The target is an anti-anti-sigma factor from Actinoplanes friuliensis: MVRVTVSGDVDAGTAPMLDRALQQALDQGQDRLEIDLAGVTHFSCAGLVVLVQTAERCRGDFVVVRTAAAVRRLLRVLDPPPLPSASSEGVTAELRF

The starting design is a 94-residue minibinder: MSVKERVKKEMRALLALFVEAKFESAEEIEELISDFKEMPDQAGVLLRYRSGKEEREEIDKITKEELEEIVKEIVEEFKEVAKERRKKEEEENN

Modelled complex:
């Protein structure tokens, strides 16, 4: 399992960096990628597109393990939305914007 | 109804859901409009993701140029929504 933790603003200027980090996490070949968005303070459609594209690229499970209010407001547009839960051990990465 | 018109209808519904989720201000609607205007393929990615199998097949039939046209037309409609919301905000602040 690989986990990516994100904090700060995710918008059109920062989403490309998030996309690269998630591509690098996928390239590790783990069967589960987790993203933690609890520290996100702003989240635009550009961030949502990155999440969707990562979910489509992921061969295993891609899970949003925590959200912030800014993220939850946009995730309602995706039906069905997120997810759950789980947990675990594994490799982690942290992104701050 | 043509494939292009059906996709446009679904794209309009998607943007309406974003406006509902971003409820709070005209400025947030204007940001959404600006994001989709600069990168219309992003709207297509989101629409395809939330659509069922048959709708995805229809989305896949339209060209990139047709998607850009659809998004441009819908963005213009939502500029009017943002103007109406901004007027409401100014009235409420008086």
């Amino acid at each position: 399992m690989v986990r990516v933790t994100v904090s700060g603003d995710v918008d059109a200027g920062t989403a490309p960096m998030l996309d690269r980090a998630l591509q690098q996490a996928l390239d590790q070949g783990q069967d589960r990628l987790e993203i933690d968005l609890a520290g996100v303070t702003h989240f635009s459609c550009a961030g949502l597109v990155v999440l969707v594209q990562t979910a489509e690229r992921c061969r295993g499970d891609f899970v949003v393990v925590r959200t912030a209010a800014a993220v939850r407001r946009l995730l309602r547009v995706l039906d069905p939305p997120p997810l759950p839960s789980a947990s675990s051990e594994g490799v982690t990465a942290e992104l701050r914007f | 109804m043509s494939v292009k018109e059906r996709v446009k209808k679904e794209m309009r519904a998607l943007l309406a859901l974003f406006v509902e989720a971003k409820f709070e201000s005209a400025e947030e609607i204007e940001e959404l409009i600006s994001d989709f205007k600069e990168m219309p393929d992003q709207a297509g990615v989101l629409l395809r993701y939330r659509s069922g199998k048959e709708e995805r097949e229809e989305i896949d039939k339209i060209t990139k140029e047709e998607l850009e046209e659809i998004v441009k037309e819908i963005v213009e409609e939502f500029k009017e929504v943002a103007k109406e919301r901004r007027k409401k905000e100014e009235e409420e602040n008086n």

The site is a largely hydrophobic, helical patch formed by target Cys45, Ala46, Leu48, Val49, Val52, Leu74, Val77 and Leu78, with polar residues such as His42, Glu56 and Arg73 alongside. The binder meets it with three helices. All structures and binding effects described here are computed, and however reasonable they look, none has been measured. Each mutant is built from and compared with the current lead, initially the starting design.

The first substitution, K22L, replaces a helix 1 lysine that only grazes target Arg73. The prediction is a gain for binding. Leu22 rests against target Arg76 and forms a backbone hydrogen bond with Arg73. Removing a positive charge near these arginines, while offering a nonpolar surface to their stems, probably helps. K22L is carried forward.

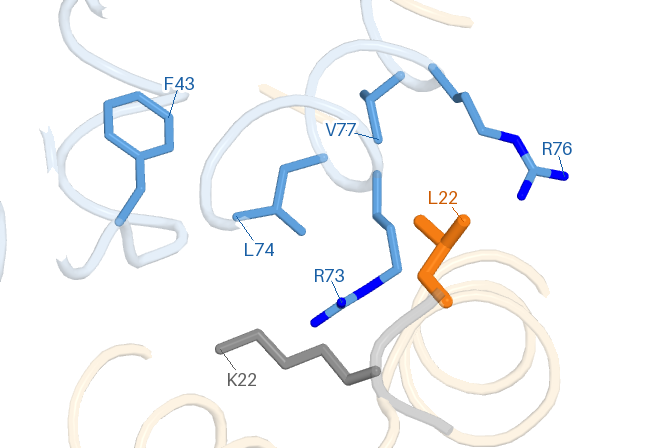
K22L beside target Arg73 and Arg76, with the old side chain in gray, the new one in orange and target residues in blue. Throughout, dashed lines are the polar contacts of just the one model drawn; some don't hold up in repeat predictions, and the text doesn't count them.

In helix 3, Y49N replaces a tyrosine lying against target Val52 and Leu78. The predicted strength of binding shrinks sharply. Asn49 keeps Val52 but loses Leu78, while binder Phe18 loses target Leu48 and binder Glu31 its packing with His42 and Ser44. A short, polar side chain seems unable to span this hydrophobic surface.

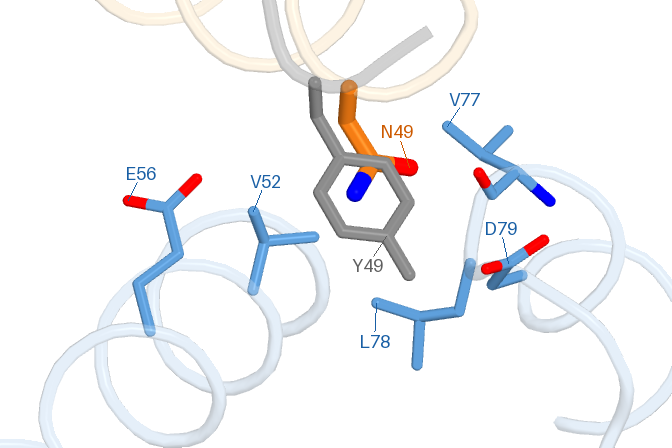
Y49N with target Val52 and Leu78.

E28D shortens a helix 2 glutamate that forms a salt bridge with target Arg73. This mutant is expected to bind the target better. Asp28 preserves the bridge, although the backbone hydrogen bond from binder Leu22 to Arg73 disappears. The contacts do not explain the gain, though a shorter side chain may give up less freedom on pairing. E28D joins K22L in the current lead.

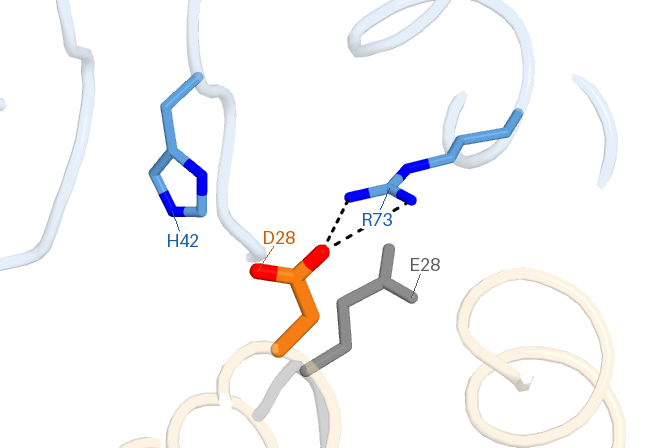
E28D with target His42 and Arg73.

Y49M exchanges the ring that touches target Val52 and Leu78 for a flexible thioether chain. As modelled, the binder now engages the target much less readily. No reliable bound arrangement emerges, which suggests that hydrophobicity alone cannot stand in for the shape of tyrosine.

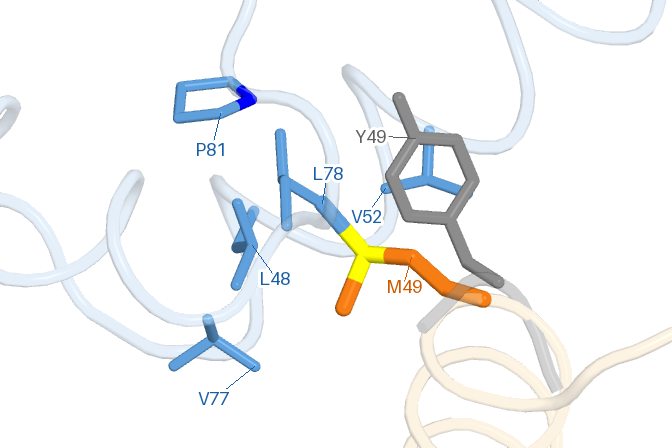
Y49M with target Leu48, Val52 and Leu78.

F18N puts an amide in place of the helix 1 phenylalanine that sits among target Cys45, Leu48, Leu74 and Val77. In the model, it leaves the binder far worse at binding. The complex becomes uncertain, plausibly because a small polar group leaves this nonpolar hollow unfilled.

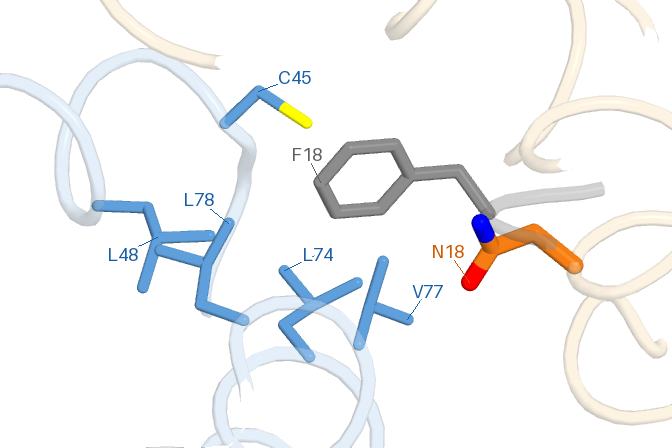
F18N laid onto the earlier design's pose, with target Cys45, Leu48, Leu74 and Val77.

Y49R introduces a long, positively charged side chain where the tyrosine meets target Val52 and Leu78. The mutant is predicted to be a much worse binder than the current lead and cannot be placed with confidence. Arginine has ample reach, but its charged tip is probably a poor partner for these aliphatic residues.

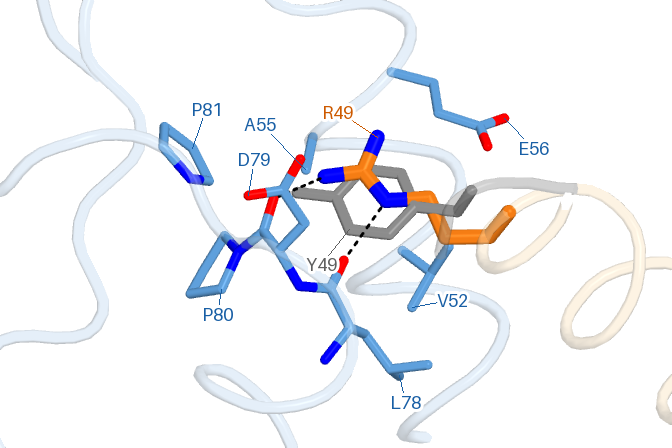
Y49R with target Val52, Glu56 and Leu78.

R50Y replaces the helix 3 arginine that hydrogen-bonds to the backbone of target Val77. The computed result is a large loss for binding, with no dependable geometry to inspect. A rigid ring likely cannot present a donor to that backbone as the flexible arginine does.

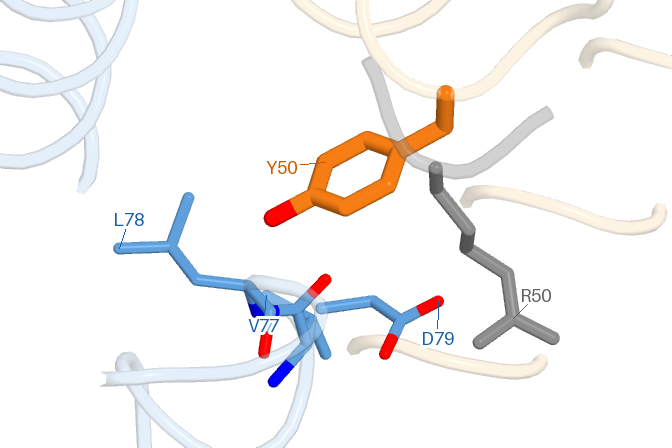
R50Y with target Val77, Leu78 and Asp79.

F18S puts a serine where the ring contacts target Cys45, Leu48, Leu74 and Val77. Predicted binding strength falls steeply, and the binder's position is unresolved. As with asparagine, the likely cost is the loss of buried nonpolar surface.

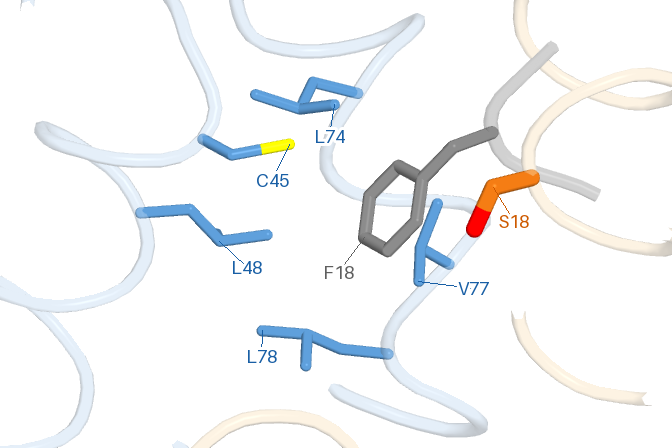
F18S with target Cys45, Leu48, Leu74 and Val77.

Q42F makes an aromatic residue of the helix 3 glutamine that leans on target Val49. This mutant is expected to bind far worse. It has no trustworthy placement, so the cause is uncertain, but a bulky ring may not fit here even beside a hydrophobic neighbor.

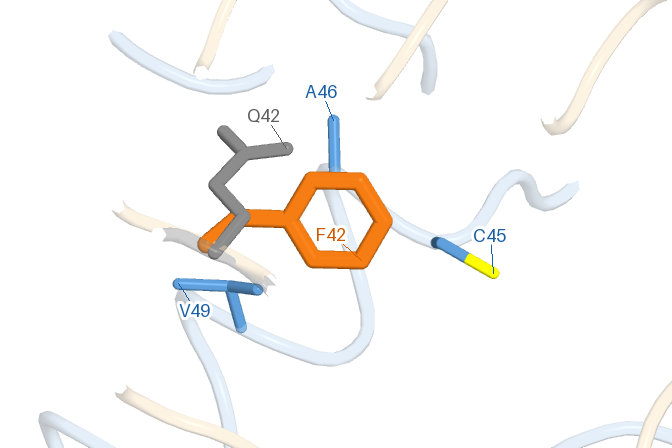
Q42F with target Cys45, Ala46 and Val49.

A21P alters a helix 1 alanine in only faint contact with target Arg73 and Val77. The modelled binder now takes hold much less readily. Pro21 just brushes target Arg76, while binder Glu31 parts from target Asp11 and Ser44, and binder Leu32 from Cys45. Proline lacks the amide hydrogen a helix needs, so a distortion may spread across the interface.

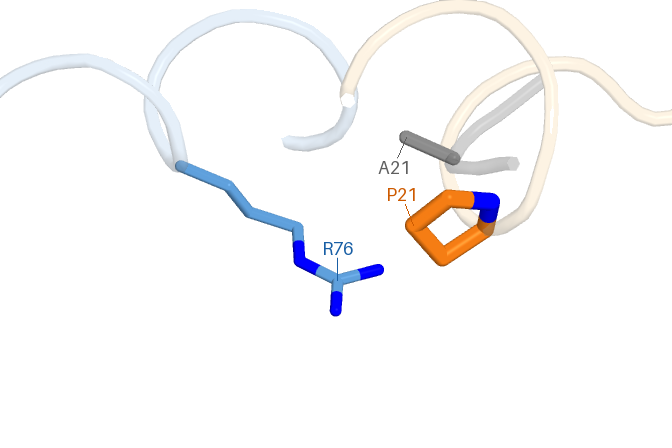
A21P with target Arg76, the old binder laid onto the new pose.

V45Y enlarges a helix 3 valine that touches target Val52. In the model, the binder ends up far worse at binding. Yet Tyr45 contacts target Val52 and Gln53 and hydrogen-bonds to Glu56. These added contacts do not account for the loss; the cost of accommodating the ring may outweigh them.

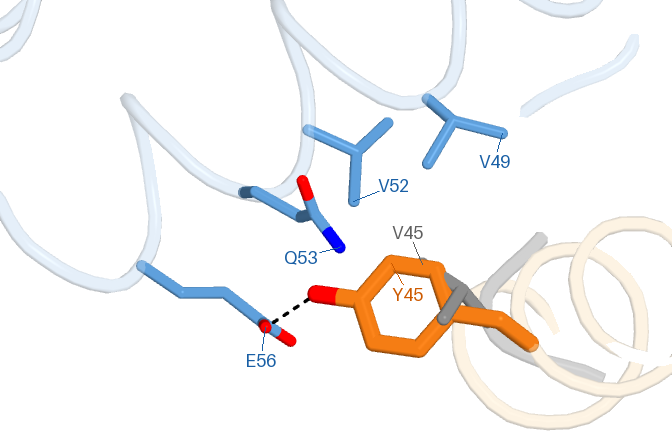
V45Y with target Val52, Gln53 and Glu56.

L46Y changes the neighboring leucine, which nestles against target Cys45, Leu48, Val49 and Leu78. The prediction is a much poorer binder than the current lead, without a well-defined complex. A larger, hydroxyl-tipped ring probably fits badly into such enclosed, nonpolar surroundings.

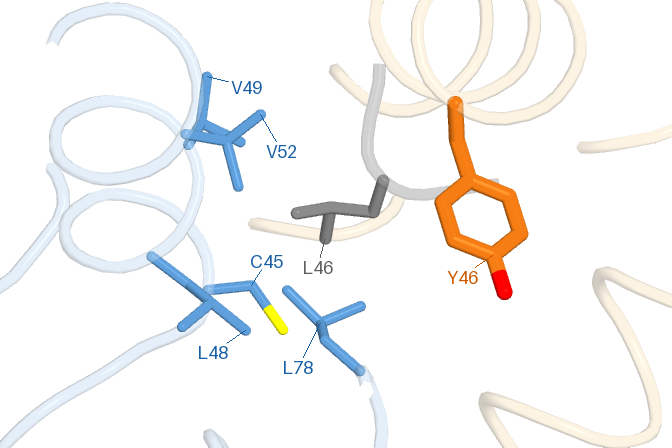
L46Y laid onto the earlier design's pose, with target Cys45, Leu48, Val49 and Leu78.

D35F replaces a helix 2 aspartate that scarcely reaches target Ala12, Ser44 and Ala46. The substitution is a predicted gain for binding. Phe35 covers target Cys45, Ala46 and Val49, although binder Leu32 and Phe36 give up Cys45 and binder Val45 gives up Val52. Trading a little-used charge for hydrophobic burial apparently more than compensates. The current lead now carries K22L, E28D and D35F.

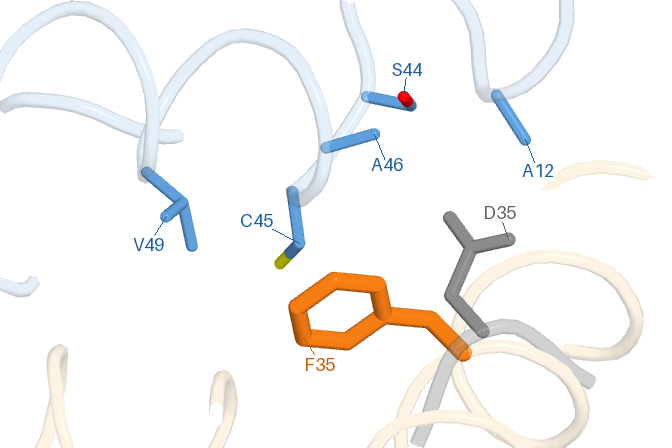
D35F with target Cys45, Ala46 and Val49.

L17V shortens a helix 1 leucine in marginal contact with target Val77. The computed strength of binding drops markedly. Val17 still skims Val77, and binder Glu31 loses its packing with target His42. So small a change hardly explains the result; β-branched valine may weaken the helix or the binder's own core.

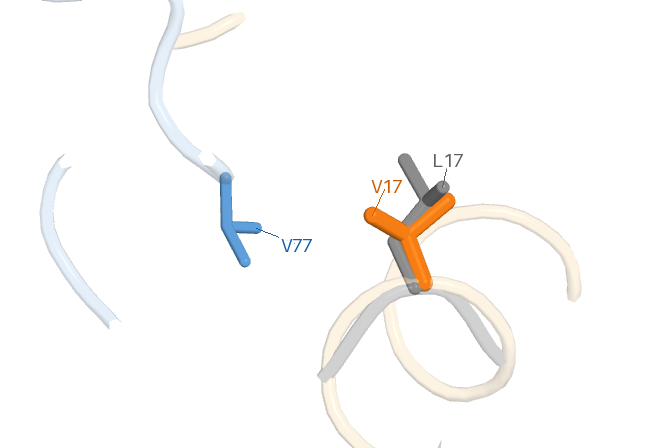
L17V with target Val77.

Q42E converts the amide next to target Val49 into a carboxylate. This mutant is expected to bind about the same. Glu42 keeps the Val49 contact, though binder Glu31 no longer lies against target His42. Together with Q42F, this suggests that size and shape matter more than charge here. The current lead retains Gln42.

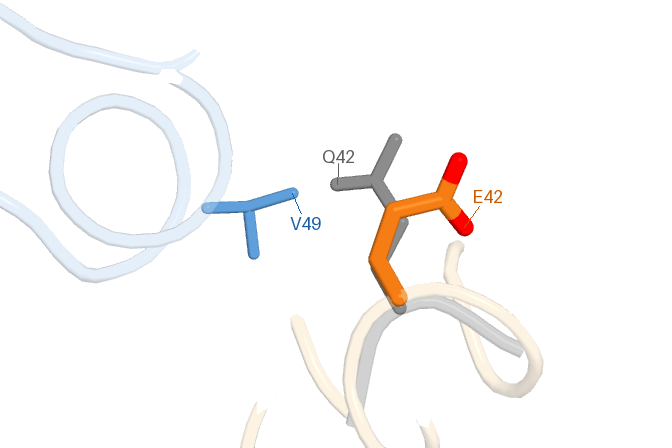
Q42E with target Val49.

F18M places methionine where the ring meets target Cys45, Leu48, Leu74 and Val77. The binder is now predicted to bind far less readily. Met18 retains only Val77, and binder Glu31 draws away from target Asp11, His42 and Ser44. Since polar and nonpolar replacements both fare badly, the ring's breadth and rigidity appear to matter.

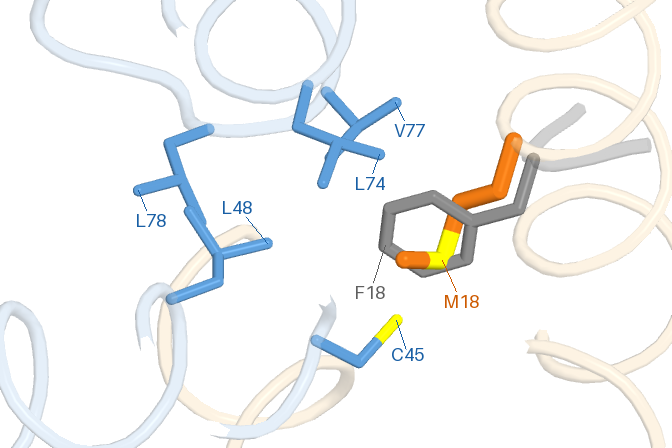
F18M with target Cys45, Leu48, Leu74 and Val77.

Y49D substitutes a short acidic residue for the tyrosine on target Val52 and Leu78. In the model, it leaves the binder much worse at binding, with no settled orientation. Like the other replacements at this position, aspartate lacks the broad ring that seems to bridge those side chains.

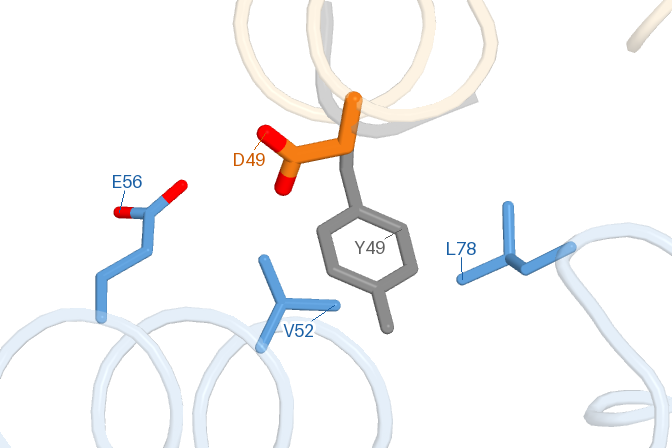
Y49D laid onto the earlier design's pose, with target Val52, Glu56 and Leu78.

F35E puts glutamate in place of the ring covering target Cys45, Ala46 and Val49. The mutant is predicted to be a worse binder than the current lead. Glu35 hydrogen-bonds to target Ser44 and the backbone of Ala12, Cys45 and Ala46, and rests against both alanines. Binder Phe36 also regains target Cys45, and binder Val45 regains Val52. The new bonds probably fail to repay the cost of desolvating a carboxylate and losing the ring, so Phe35 stays.

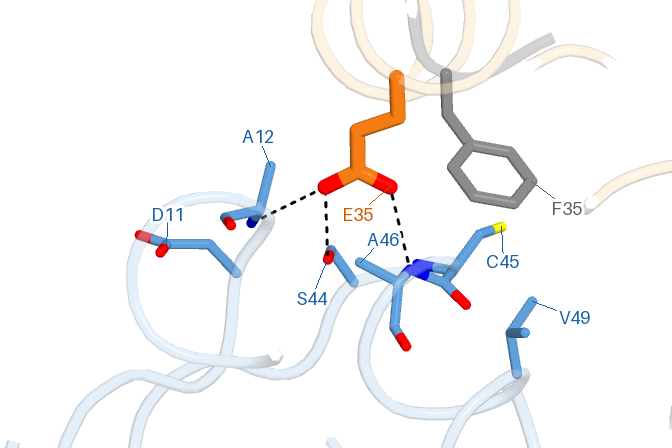
F35E with target Ala12, Ser44, Cys45, Ala46 and Val49.

The best design combines K22L, E28D and D35F and is predicted to bind far better than the start, through a confidently modelled interface: MSVKERVKKEMRALLALFVEALFESAEDIEELISFFKEMPDQAGVLLRYRSGKEEREEIDKITKEELEEIVKEIVEEFKEVAKERRKKEEEENN

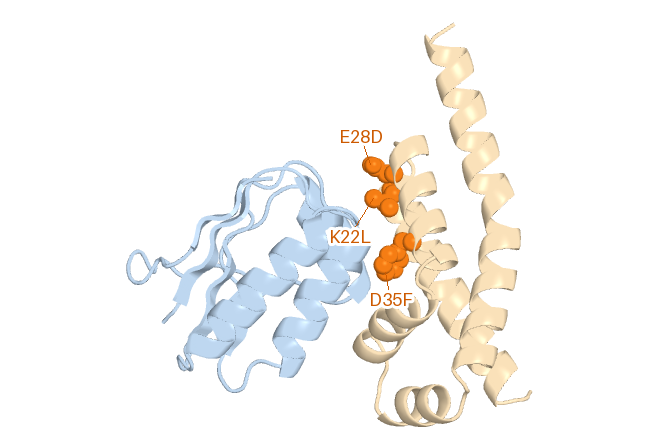
The final complex, with the target in pale blue, the binder in pale orange and the side chains changed by K22L, E28D and D35F as orange spheres.

The predictions favor a binder that covers the hydrophobic patch with closely fitted side chains. Aromatic rings suit binder position 18, against target Cys45, Leu48, Leu74 and Val77; position 35, over Cys45, Ala46 and Val49; and position 49, across Val52 and Leu78. Binder positions 45 and 46 do better with their aliphatic valine and leucine than with tyrosine. Around this center, the preferred binder residues are Leu22 beside target Arg73 and Leu74, a short acid at 28 paired with Arg73, Arg50 bonded to the Val77 backbone, and glutamine or glutamate at 42. Binder Glu31 also contacts target His42 and Ser44, but is never varied.

The same predictions argue against removing the interface rings, adding aromatic bulk at binder positions 42, 45, 46 or 50, and placing poorer helix formers at 17 or 21. On this surface, a good nonpolar fit appears to be worth more than additional hydrogen bonds.